A surface that mixes exposed nonpolar side chains with charges and free backbone groups poses a double problem: a binder must cover the former while replacing the hydrogen bonds that the latter make with water. Such a site is presented here to an 83-residue minibinder by an IrrE N-terminal-like domain-containing protein from Lapidilactobacillus concavus. All structures and effects on binding come from a prediction model, not from experiment.

Target sequence: MDDNALTFILNYAFSINVGFTLTDELSPDSPSFSLPQSKRVFVNMNWQNKKELPFIAAHELGHVLNGDNTQKLLYYTTSATRIKIENEANKTGIDLLLKFCESADLMYDNYLTFMDDFGVPKTLTTLVKKRLTEWLLQNMD

Starting binder sequence: MEKVKEIAKKLWKERKSVAKKDGATKELIEIVKELIAALVLKYKGKDGKISKKAAKLITKAVEKFIEAEFDGGDVDDSFFDLN

The binder's second helix lies across the target's strand residues F33 and L35 and helical residues T70 to L74. Each candidate is compared with the parent sequence, the best design at that point.

Once E34Y and A38H are adopted, the binder is predicted to bind far more loosely, with no reliable placement. In the parent, E34 hydrogen-bonds to the target's S38 side chain and the backbone of Q37 and S38, which tyrosine is unlikely to reproduce. Histidine may also crowd the space where alanine grazes target S34, L35 and T70.

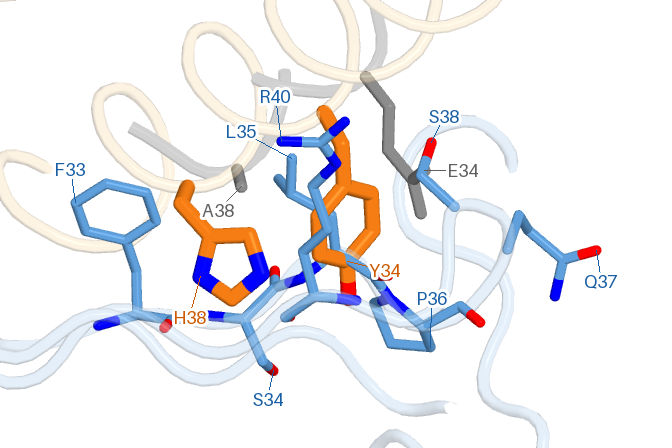
E34Y and A38H overlaid on the parent pose near target L35, Q37 and S38, with old side chains gray, new ones orange and target residues blue. Dashes in these pictures mark polar contacts in a single prediction; the text follows the consensus of the predictions, so the two can differ.

Relative to the parent, M1Y with E34A greatly weakens the predicted association, and the geometry becomes uncertain. The replaced methionine rests against target L74, while alanine cannot make the glutamate's side-chain hydrogen bonds.

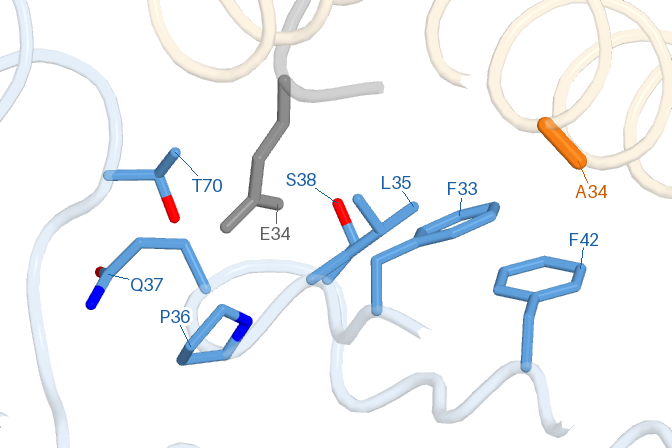
E34A overlaid on the parent pose near target L35, Q37 and S38.

Given E34D, A37P and L39R, the model expects much diminished binding and finds no dependable pose. Each is a plausible cause: aspartate shortens the carboxylate's reach, proline disrupts helices, and arginine puts charge where leucine meets target F33.

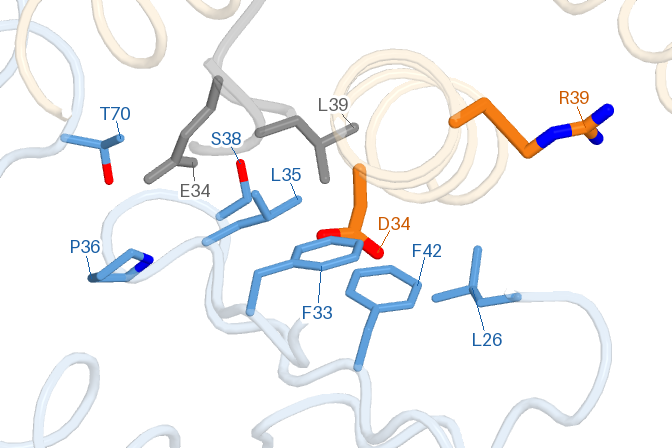
E34D and L39R overlaid on the parent pose near target F33, L35 and S38.

Carrying E34S, A37E and K49P, the binder forms a far weaker predicted interaction, again without a trustworthy pose. Serine is probably too short to reach target Q37 and S38, and a charge replaces the alanine beside target T70 and Q71. Binder K49 has no persistent contact to lose.

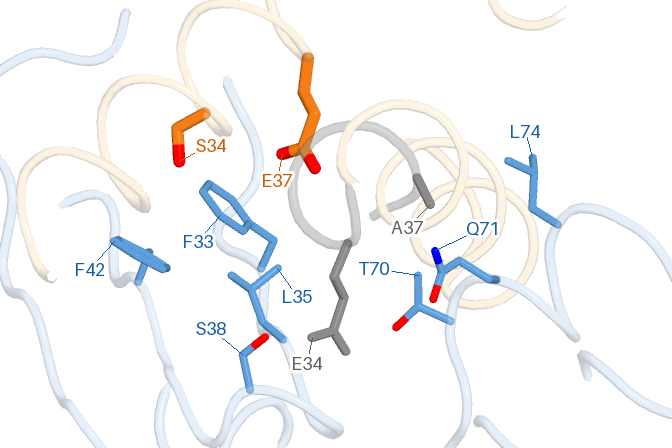
E34S and A37E overlaid on the parent pose near target S38, T70 and Q71.

With M1S and A37Q, the binder is predicted to bind more tightly, and this candidate becomes the parent. Serine gives up methionine's contact with target L74 and only brushes Y75, but the longer glutamine reaches L74 while retaining Q71. Binder E34 also gains packing and a hydrogen bond with target T70. Either mutation, or both, may be responsible.

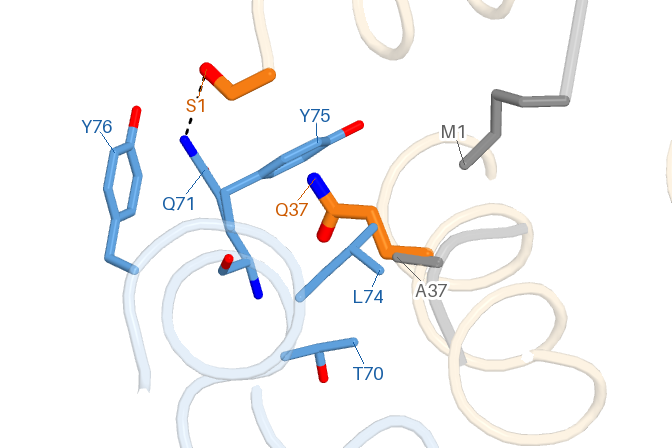
A37Q and M1S near target T70, Q71, L74 and Y75.

L35M and K64R strengthen the predicted association and are carried forward. Methionine keeps leucine's contacts with target F33 and L35 and adds F42, perhaps because its flexible chain extends farther among the rings. Arginine meets target E25, which the lysine does not steadily contact in the parent, so the credit cannot be divided.

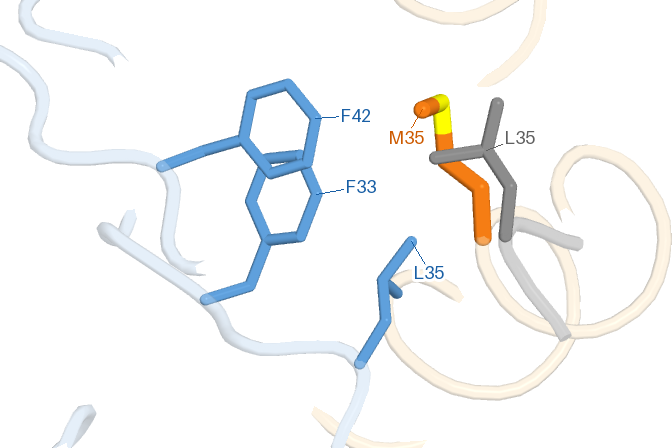
L35M among target F33, L35 and F42.

Given K3S, S17A and V75T, the model expects improved binding, and all three are retained. None of these positions has a lasting target contact before or after. Binder F80 newly meets target L22, but the contacts leave the gain largely unexplained.

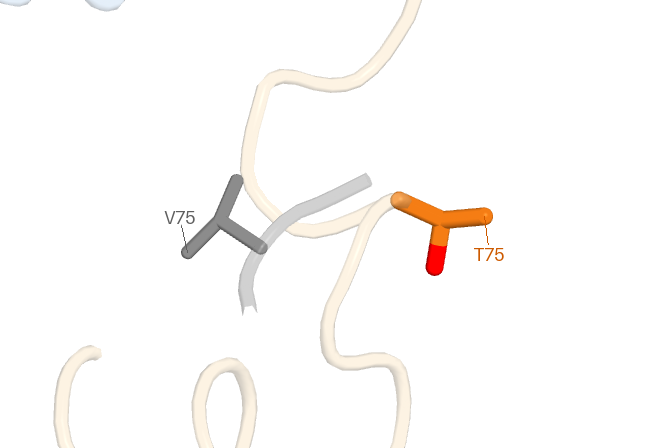
V75T, with the old binder overlaid on the new pose and no target residue close enough to draw.

Carrying E34V and M35I, the binder has a far weaker predicted interaction and cannot be placed with confidence. Valine offers no hydrogen bonds to target Q37, S38 or T70, and the shorter, branched isoleucine may not span target F33, L35 and F42.

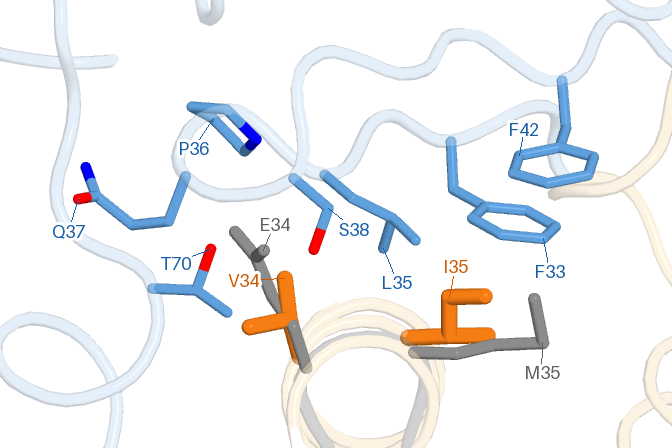
E34V and M35I overlaid on the parent pose near target F33, L35, S38 and F42.

Once E34W, K53Y and E69A are adopted, predicted binding is far looser and the pose unresolved. A bulky indole replaces the hydrogen-bonding carboxylate, and alanine cannot keep the salt bridge to target R40. The replaced K53 only skims target D29.

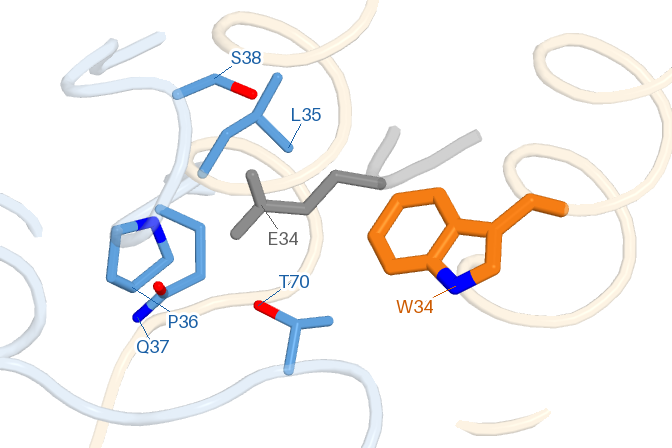
E34W overlaid on the parent pose near target Q37, S38 and T70.

Relative to the parent, A8V, E34D and K42S greatly weaken the predicted association, and the binder shifts. Aspartate hydrogen-bonds to target Q71 instead of Q37, S38 and T70, suggesting that charge alone cannot substitute for glutamate's length. Serine loses the lysine's salt bridge to target E60 and its bond to the S32 backbone. Position 8 loses its faint contact with target L74 and Y75.

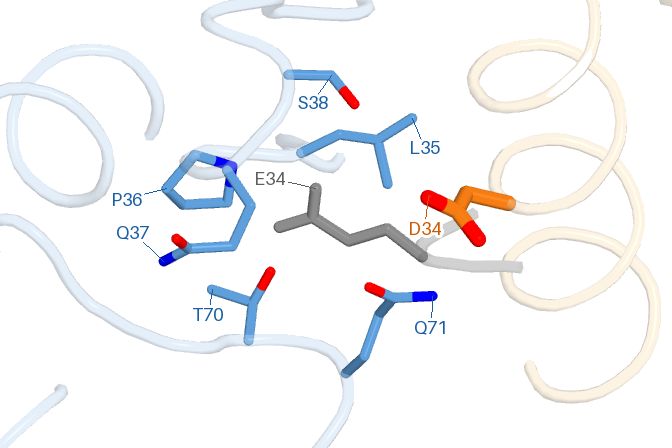
E34D near target Q37, S38, T70 and Q71.

Given K33Y, E34I and E69T, the model expects much diminished binding and settles on no credible arrangement. Binder K33 only grazes target Q71, so the likelier causes are the lost carboxylates, one serving target Q37, S38 and T70 and the other R40.

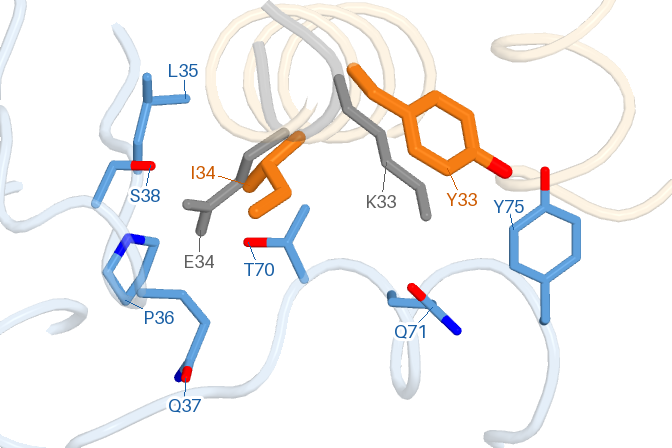
E34I and K33Y overlaid on the parent pose near target Q37, S38, T70 and Q71.

Carrying E34Y and K44E, the binder forms a far weaker predicted interaction in a displaced pose. K44E turns a like-charge approach to target R82 into a salt bridge, but tyrosine keeps only the contact with target L35 and none of the hydrogen bonds. Binder M35 also leaves target L35 and F42. The new ion pair apparently cannot compensate.

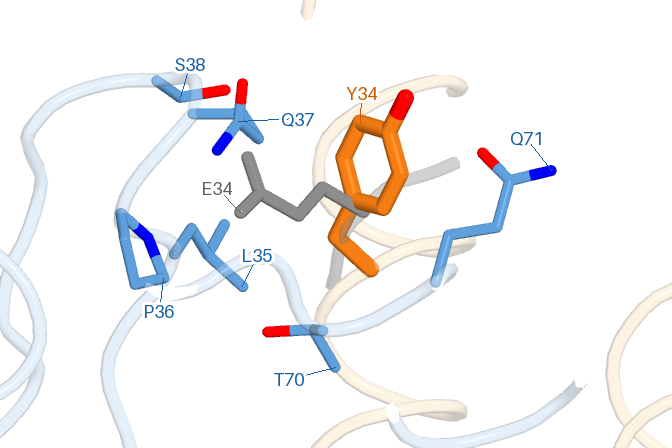
E34Y near target L35, Q37, S38 and T70.

With K5S, M35L and D77A, the binder is predicted to bind far more loosely. Serine still meets target Y75 and alanine gains T23, but restoring leucine forfeits target F42, consistent with a need for methionine's reach. Binder I31 and F80 also lose target R40 and L22, respectively, so the cause may be distributed.

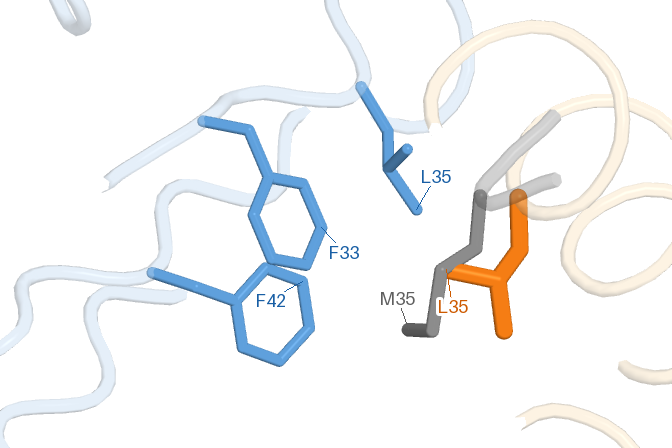
M35L among target F33, L35 and F42.

K5L, I7A and I29L strengthen the predicted association and enter the parent sequence. Lysine meets only target Y75, whereas leucine covers both L74 and Y75, a sensible match for this nonpolar patch. Positions 7 and 29 have no stable target contacts, though indirect effects remain possible. Binder F80 loses target L22, so that contact appears dispensable.

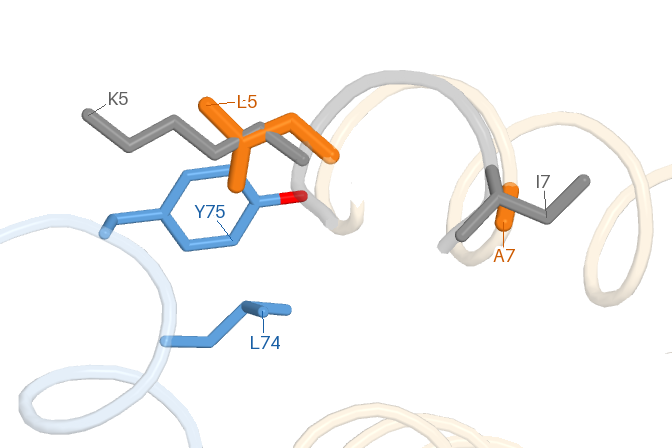
K5L and I7A with target L74 and Y75.

Given I31W and L39W, the model expects much diminished binding. Both tryptophans add contacts, W31 with target L35 alongside R40 and W39 with target L26 alongside F33. Binder M35, however, loses target F42, suggesting that the large rings disturb a closer fit between them.

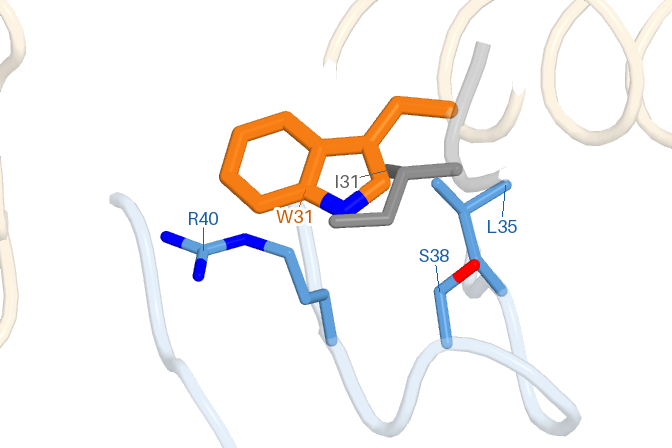
I31W near target L35, S38 and R40.

Carrying Q37N and A38Q, the binder forms a far weaker predicted interaction, and its pose moves. Asparagine loses target Q71 and L74 and merely skims T70, while the glutamine at 38 presses against target L35, possibly wedging the helix away. Binder V4 and L5 lose their hold on the target's L74 and Y75 patch.

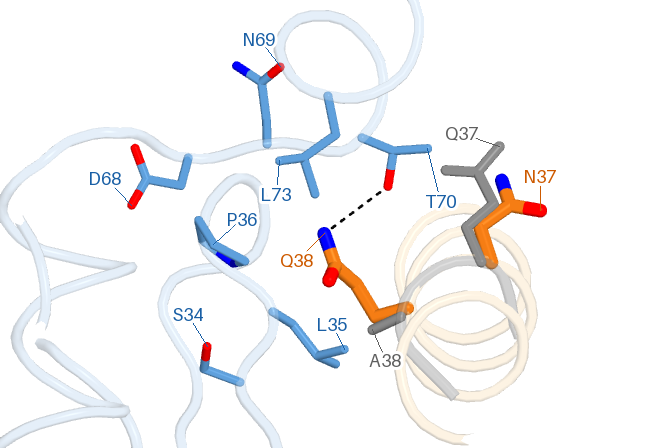
A38Q and Q37N near target S34, L35, T70 and L73.

Once I31V and L41M are adopted, the binder is predicted to bind about as before, and the parent is kept. Valine meets target S38 instead of R40, methionine keeps target L74 but not L73, and binder V4 loses L74. These conservative changes seem tolerated together.

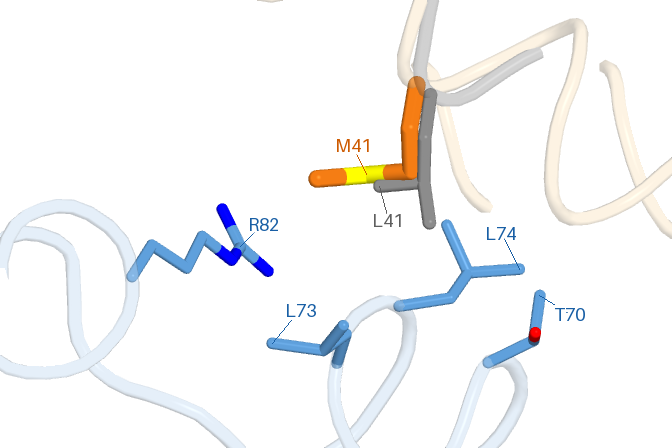
L41M near target T70, L73, L74 and R82.

The best design overall combines M1S, K3S, K5L, I7A, S17A, I29L, L35M, A37Q, K64R and V75T. It has a confidently modelled interface and is predicted to bind far better than the starting binder.

Final binder sequence: SESVLEAAKKLWKERKAVAKKDGATKELLEIVKEMIQALVLKYKGKDGKISKKAAKLITKAVERFIEAEFDGGDTDDSFFDLN

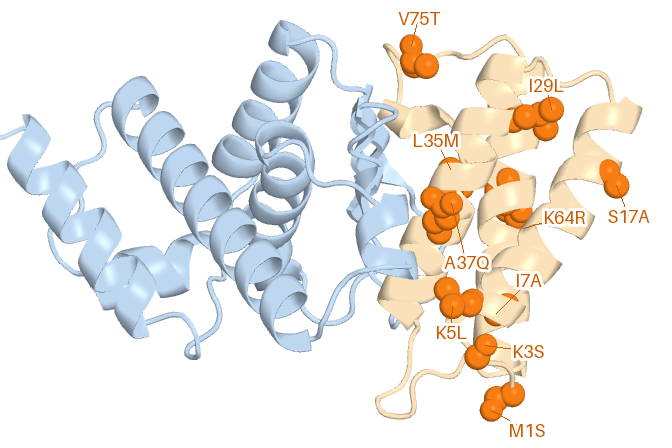
The final complex, with the target pale blue, the binder pale orange and side chains that differ from the start as orange spheres.

The predictions favor, above all, glutamate at binder position 34, hydrogen-bonded to the target's Q37 and S38 backbone and to S38 and T70. Every candidate replacing it fares far worse, although each carries other mutations too. Nonpolar residues of moderate size are favored nearby: methionine at 35 for target F33, L35 and F42, leucine at 39 for F33, and aliphatic side chains at 4, 5 and 41 for the patch spanning target L73 to Y75. Glutamine at 37 reaches target Q71 and L74, while position 38 appears best left as alanine.

The favored design also keeps binder K42 paired with target E60, Y43 hydrogen-bonded to target S30, F65 against target F42, and E69 paired with target R40. With the caveat that no mutation is tested alone, the predictions argue against shortening the side chains at 34 or 42, adding bulk at 31, 38 or 39, and gaining new contacts at the expense of this central fit.